The target is an ArnR1-like winged helix-turn-helix domain-containing protein from Thermococcaceae.

Target sequence: MRRSKVEIIADILRSTNGTGATKTQIVYRANLNFKLATGYIRYLLKKGYLVEVVENNRRVYKATDKGQAFLREFFTIARELDDILSIENAV

Starting nanobody, numbered sequentially along the chain: QVQLVESGGGLVQAGGSLRLSCAASGFTFSTANMHWYRQAPGKEREWVAAIFAVDDYTHYADSVKGRFTISRDNAKNTVYLQMNSLKPEDTAVYYCNVLDLDNPDWDEQYWGQGTQVTVSA

The predicted pose of the binder on its target:
Amino acid sequence: MRRSKVEIIADILRSTNGTGATKTQIVYRANLNFKLATGYIRYLLKKGYLVEVVENNRRVYKATDKGQAFLREFFTIARELDDILSIENAV
Amino acid sequence: QVQLVESGGGLVQAGGSLRLSCAASGFTFSTANMHWYRQAPGKEREWVAAIFAVDDYTHYADSVKGRFTISRDNAKNTVYLQMNSLKPEDTAVYYCNVLDLDNPDWDEQYWGQGTQVTVSA
Repeated sequence: MRRSKVEIIADILRSTNGTGATKTQIVYRANLNFKLATGYIRYLLKKGYLVEVVENNRRVYKATDKGQAFLREFFTIARELDDILSIENAV
Repeated sequence: QVQLVESGGGLVQAGGSLRLSCAASGFTFSTANMHWYRQAPGKEREWVAAIFAVDDYTHYADSVKGRFTISRDNAKNTVYLQMNSLKPEDTAVYYCNVLDLDNPDWDEQYWGQGTQVTVSA
């Protein structure tokens, strides 16, 4: 099943937990390709959900407080929807 | 061409304050995300703060949160770093940096020459 854009954004933000992630790590962790990842990262930087930090001449992306708040809200909604989807899958 | 010029550094006693400025040109300032970095002698360059074009949203490194304030003036194409309650560990060369997200080459790195901040005990 294909993920929604909101699910992809959440997966990207989650992939940066801890010490952050490079674009290559985001591609792998969020199951994307480089072209798609570049577009999402640009969007998340514009919205203030990600910050780019240059460390050891590498570009590391980290979720901002705004991005982490979004992820917490998404996680709450996803758990409620999972209960709904479990009802639909009980055949 | 992107140009970034930092100023306002100097020598200050611990507990003091300084205000850094970064004058910017060669890109659309009002839509760019701006950053401050610092580099102490013998250490790697460390991210300090960001100010986003969207709603002037700010984000800070934990080590400076509550003491430093990043701000911008789009009319003057200038980003500022107000540094309060300075500690000797804040001694570094401070650099500004731009992410020009409207440029197709938005992921190119652009740095200023830096301004020295020295905090004496």

All structures and binding outcomes reported here are computational predictions, not measurements.

## Trial 1: Leu99→Asn

For the Leu99→Asn variant, predicted affinity rises relative to the starting design. In the binder's CDR3, Leu99 packs against target Leu45 and Glu52, whereas the similarly sized Asn99 hydrogen-bonds to Glu52. An amide plausibly suits this acidic neighbour, although other contacts also shift: binder Trp106 gains packing on target Thr38 and Ile41, while CDR2 loses some contacts. The variant becomes the incumbent, the best design so far.

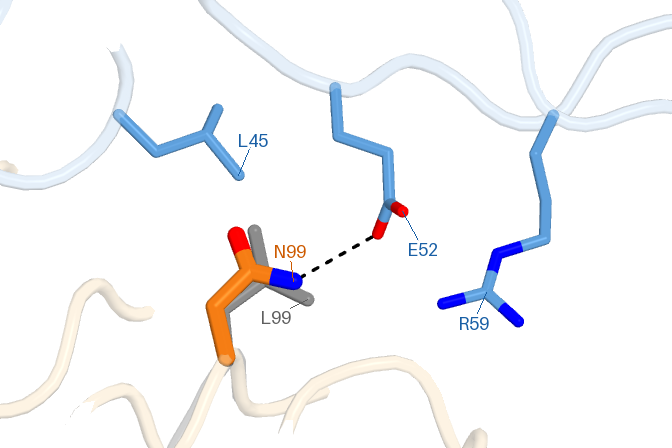
Leu99→Asn beside target Leu45, Glu52 and Arg59, with the old side chain gray, the new one orange and target residues blue. In every panel, a dashed line is a polar contact in that particular model; the text counts only contacts that most of the models share.

## Trial 2: Asp107→Gln

The Asp107→Gln variant is predicted to outperform the incumbent in binding. This CDR3 residue keeps its backbone hydrogen bond to target Arg59 and exchanges a salt bridge with target Lys23 for a hydrogen bond. The charge therefore seems dispensable, and the benefit may be indirect, since binder Tyr57 and Asn103 gain hydrogen bonds. The mutation is carried forward.

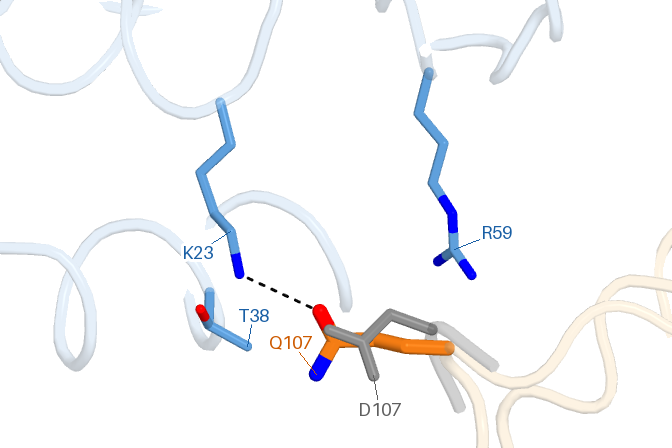
Asp107→Gln with target Lys23, Thr38 and Arg59.

## Trial 3: Asp55→Gly

The expected effect of Asp55→Gly on affinity is detrimental. Asp55, in CDR2, only grazes target Lys66, and glycine makes no stable contact. So marginal a contact explains little, though the mutation may remove a loose electrostatic attraction or make the loop too flexible. Asp55 stays.

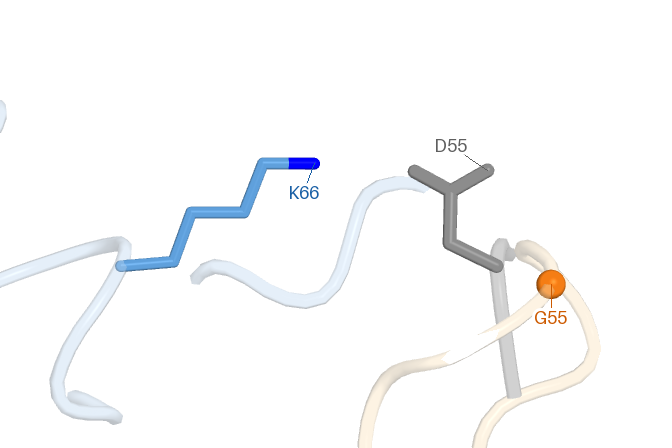
Asp55→Gly near target Lys66.

## Trial 4: His59→Leu

What His59→Leu does to predicted binding is reduce it sharply. The CDR2 histidine rests against target Val51 and Thr64, but with leucine the complex cannot be placed reliably. New contacts are thus unknown, though a purely hydrophobic side chain may be ill suited beside target Thr64 and Asp65. The incumbent stands.

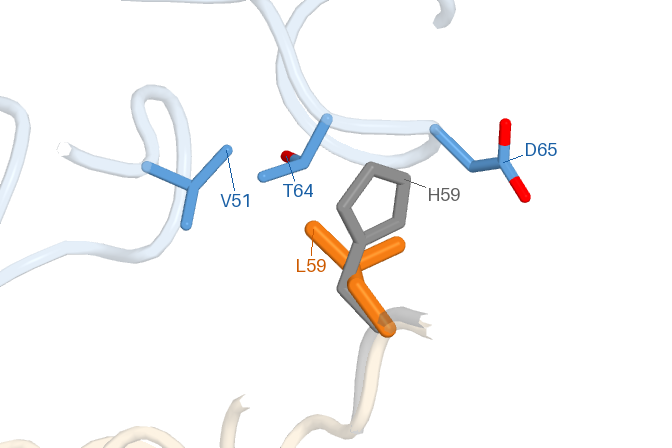
His59→Leu, laid onto the earlier design's pose, with target Val51, Thr64 and Asp65.

## Trial 5: Asn33→Tyr

There is reason to expect that Asn33→Tyr makes binding much weaker. Asn33, in CDR1, hydrogen-bonds to the backbone of target Leu45. Tyrosine instead packs on Leu45 and Val51 and bonds to the Glu52 backbone, while binder Tyr57 and Gln109 lose contacts. The ring probably demands more room than the site offers, disturbing its neighbours. Asn33 is retained.

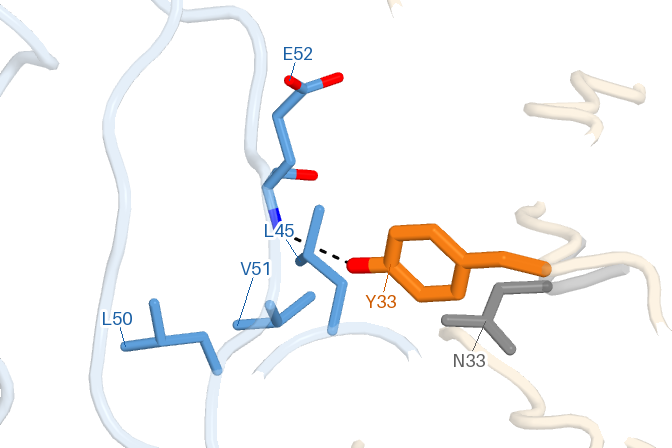
Asn33→Tyr among target Leu45, Leu50, Val51 and Glu52.

## Trial 6: His35→Phe/Tyr57→Phe/Asn103→Val

Under His35→Phe/Tyr57→Phe/Asn103→Val, predicted binding is far worse, and no dependable binding mode emerges. In the incumbent, CDR1 His35 lies at the edge of contact with target Val51 and Glu52, and CDR3 Asn103 bonds through its backbone to target Arg42. CDR2 Tyr57 packs on target Thr64 and Lys66 and hydrogen-bonds to the backbone of Asp65 and Lys66. Each mutation strips side-chain hydrogen-bonding capacity, but their effects cannot be separated here. None is kept.

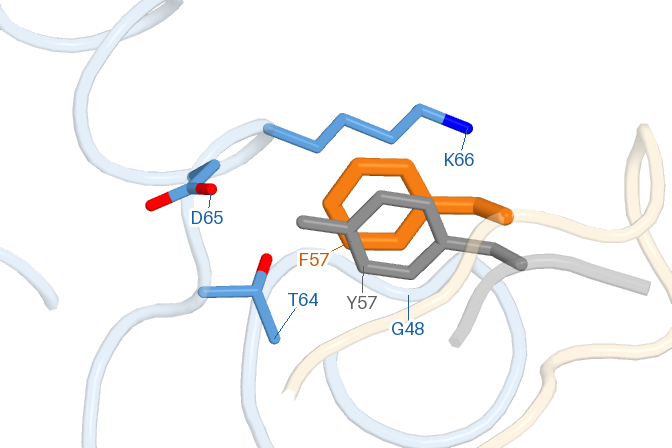
Tyr57→Phe with target Gly48, Thr64, Asp65 and Lys66.

## Trial 7: Glu108→Asn

For the Glu108→Asn variant, predicted affinity stays about level with the incumbent's. Either side chain at this CDR3 position only brushes target Arg59, suggesting that the negative charge contributes little. The incumbent keeps Glu108.

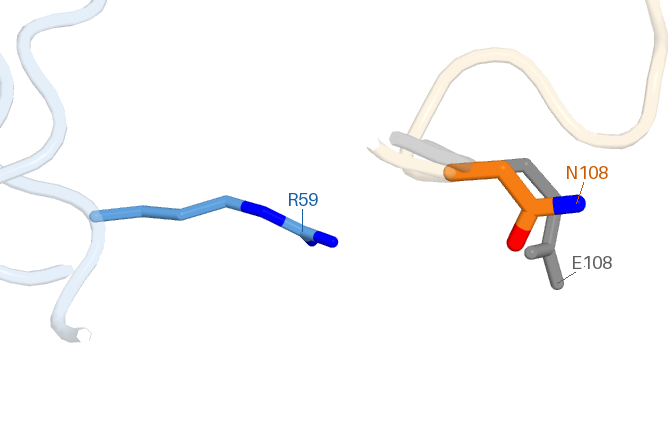
Glu108→Asn near target Arg59.

## Trial 8: Tyr57→Leu/Asn99→Phe/Trp106→Glu

The Tyr57→Leu/Asn99→Phe/Trp106→Glu variant is predicted to underperform the incumbent by a wide margin. Its placement on the target is uncertain. It removes the ring and hydroxyl of Tyr57, the amide that bonds to target Glu52, and the tryptophan lying across the target's helical Thr38, Arg42 and Leu45. Any of these losses could be responsible, and the variant is discarded.

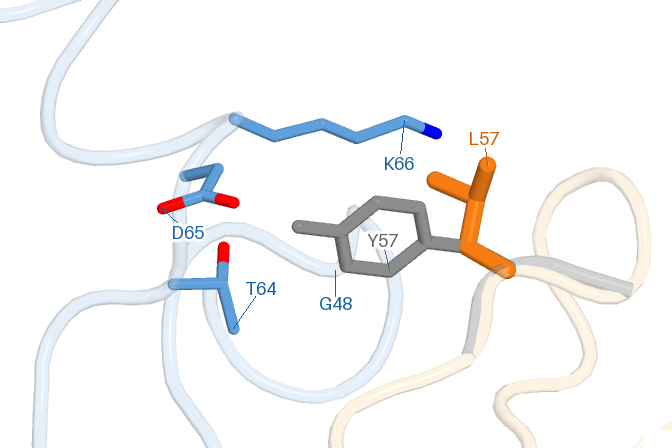
Tyr57→Leu, laid onto the earlier design's pose, with target Gly48, Thr64, Asp65 and Lys66.

## Trial 9: Asp102→Gly

The predicted effect of Asp102→Gly on affinity is unfavourable. Asp102, in CDR3, forms a salt bridge with target Lys46, and glycine has no lasting contact. The adjacent binder Leu101 also loses its backbone hydrogen bond to target Arg42. The cost could reflect the missing charge, a looser loop, or both. The incumbent is unchanged.

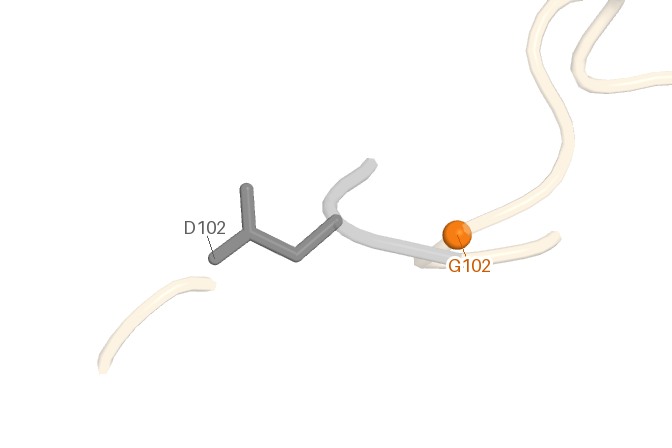
Asp102→Gly, with the old binder laid onto the new pose and no target residue close enough to be drawn.

## Trial 10: Asn99→Leu

The reversion Asn99→Leu reduces modelled binding. Packing on target Leu45 and Glu52 replaces the hydrogen bond to Glu52, and binder Asn103 loses its bond to target Arg42. As in trial 1, the amide appears preferable in these surroundings, and it is retained.

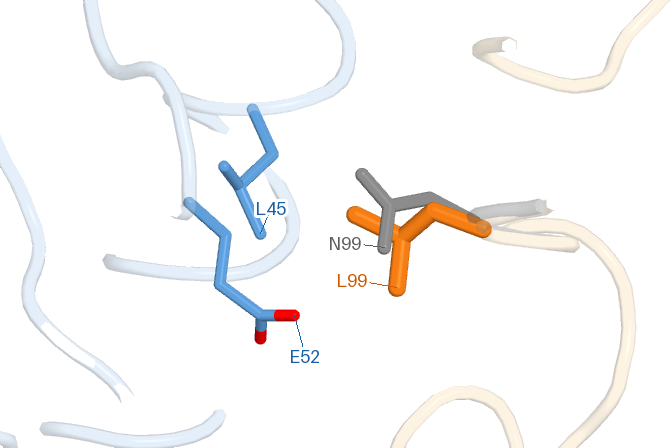
Asn99→Leu beside target Leu45 and Glu52.

## Trial 11: Gln107→Asp/Glu108→Val/Gln109→Asn

There is reason to expect weaker binding from Gln107→Asp/Glu108→Val/Gln109→Asn. In this stretch of CDR3, Asp107 keeps the backbone bond to target Arg59 but does not engage target Lys23, and Val108 remains peripheral. Asn109 preserves a hydrogen bond to target Glu52 but gives up packing on Arg59. The result agrees with trial 2, though it cannot be assigned to Asp107 alone. The incumbent stands.

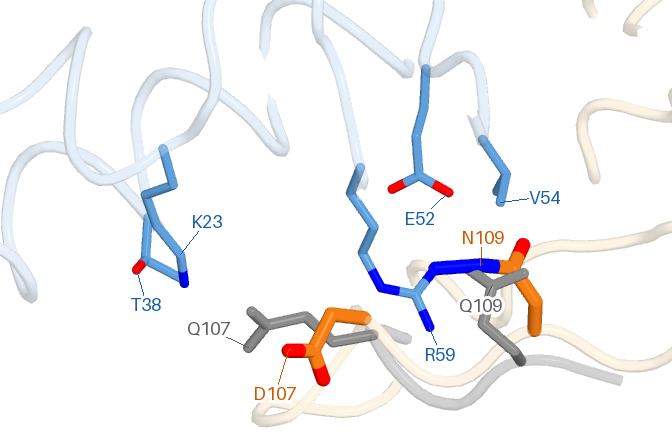
Gln107→Asp and Gln109→Asn with target Lys23, Thr38, Glu52, Val54 and Arg59.

## Trial 12: His59→Gln/Asp102→Ser/Gln107→Asn

Under His59→Gln/Asp102→Ser/Gln107→Asn, predicted binding is better. Gln59 leaves target Val51, still packs on Thr64, and hydrogen-bonds to both the backbone and side chain of Asp65. Ser102 forfeits the salt bridge with target Lys46, so that pairing is apparently not essential. Asn107 loses target Lys23 but keeps its backbone bond to Arg59. This trial alone cannot apportion credit, and all three mutations enter the new incumbent.

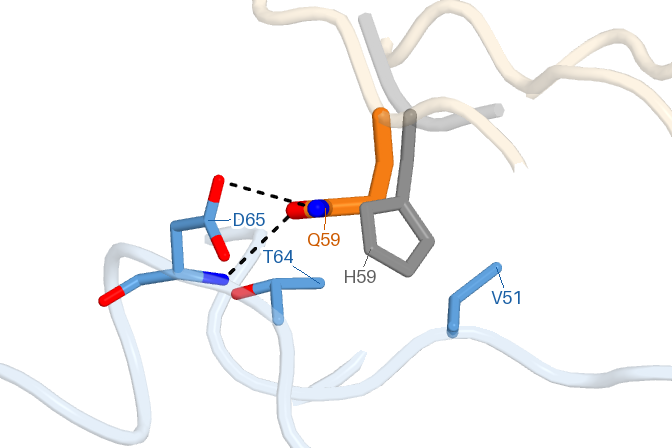
His59→Gln with target Val51, Thr64 and Asp65.

## Trial 13: Gln59→His

For the Gln59→His variant, predicted affinity falls relative to the incumbent. Histidine recovers packing on target Val51 but loses the hydrogen bonds to Asp65, and new contacts to Asp65 from binder Tyr57 and Lys65 evidently do not compensate. This reversion isolates a contribution from Gln59, which is kept. Together with trial 4, it suggests that polar bonding matters more here than hydrophobic contact.

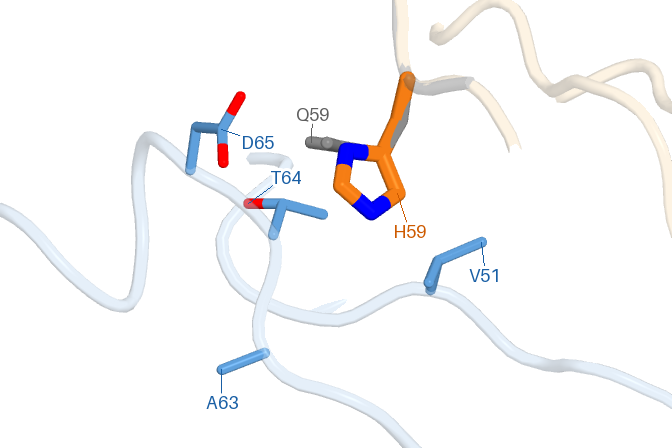
Gln59→His with target Val51, Ala63, Thr64 and Asp65.

## Trial 14: Ala50→Gly

The Ala50→Gly variant is expected to bind far less well than the incumbent. Ala50, in CDR2, makes only glancing contact with target Val51. Glycine loses this, and binder Val54 ceases to pack on target Lys47. These changes hardly account for so large an effect; the methyl group may fill a small space or steady CDR2. Ala50 stays.

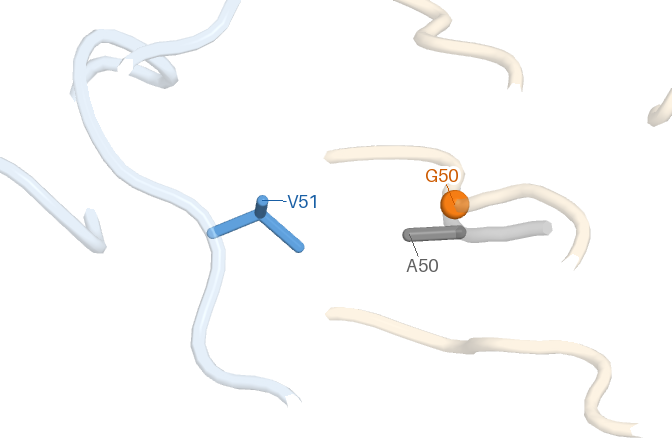
Ala50→Gly near target Val51.

## Trial 15: His35→Phe

The computed effect of His35→Phe on affinity is detrimental. Both rings sit at the margin of target Val51 and Glu52, but binder framework residue Trp47 loses its packing on Val51. The larger, nonpolar ring may disturb this neighbour. The mutation could thus explain part of the loss in trial 6, and it is not adopted.

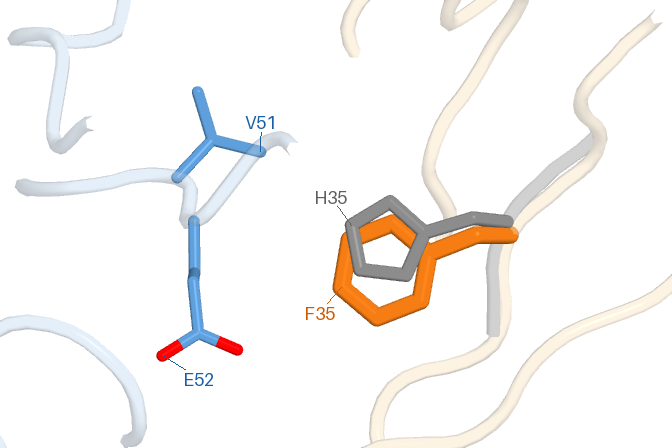
His35→Phe near target Val51 and Glu52.

## Trial 16: Asn99→Leu

What Asn99→Leu does to predicted binding in the present incumbent is essentially nothing. Leucine again trades the hydrogen bond to target Glu52 for packing on Leu45 and Glu52, while binder Lys65 gains a salt bridge with target Asp65. That gain may offset the trade; in any case, the advantage of asparagine seems to depend on the surrounding sequence. The incumbent keeps Asn99.

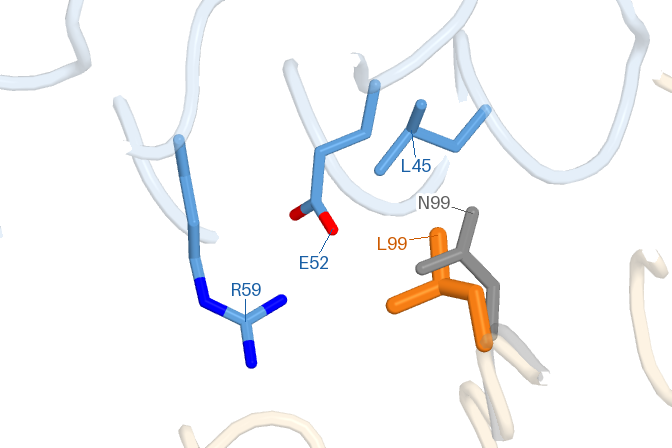
Asn99→Leu with target Leu45, Glu52 and Arg59.

## The final design and the target's preferences

The best design is that of trial 12, which differs from the start by His59→Gln/Leu99→Asn/Asp102→Ser/Asp107→Asn. It is predicted to bind far better than the starting nanobody, through a confidently modelled interface.

Final sequence: QVQLVESGGGLVQAGGSLRLSCAASGFTFSTANMHWYRQAPGKEREWVAAIFAVDDYTQYADSVKGRFTISRDNAKNTVYLQMNSLKPEDTAVYYCNVNDLSNPDWNEQYWGQGTQVTVSA

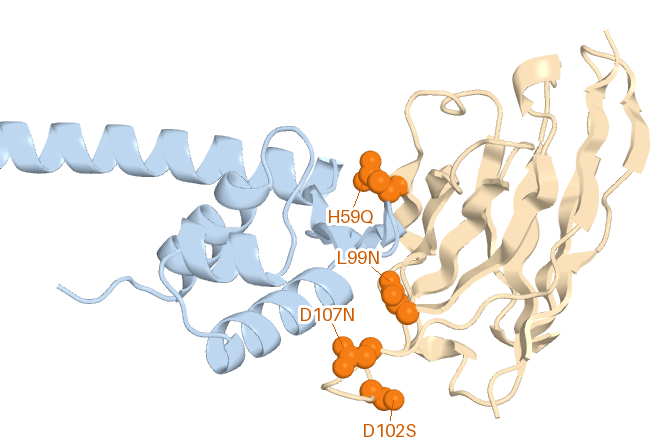
The whole final complex, with the target pale blue, the binder pale orange and side chains that differ from the start as orange spheres.

The predictions favour a binder that combines hydrophobic cover with well-placed neutral amides. Binder Trp106 and Leu101 cover the target's helical face from Thr38 to Lys46, while Tyr37, Trp47, Phe52 and Trp111 pack on the strand from Leu50 to Val54, and Tyr57 lies against Thr64 and Lys66. None of these is varied alone, so their importance is inferred mainly from contacts.

Among the amides, binder Gln59 is favoured opposite target Asp65, and the compact Asn33 against the Leu45 backbone. Asn99 suits target Glu52, although leucine does about as well in the final background. Binder residues 106 to 108 hold target Arg59 through backbone hydrogen bonds, and no acidic side chain appears necessary at 102, 107 or 108.

The predictions disfavour tyrosine at binder position 33, phenylalanine at 35, leucine at 59, and glycine at 50, 55 or 102. Even residues with little direct contact, notably Ala50 and His35, appear worth preserving.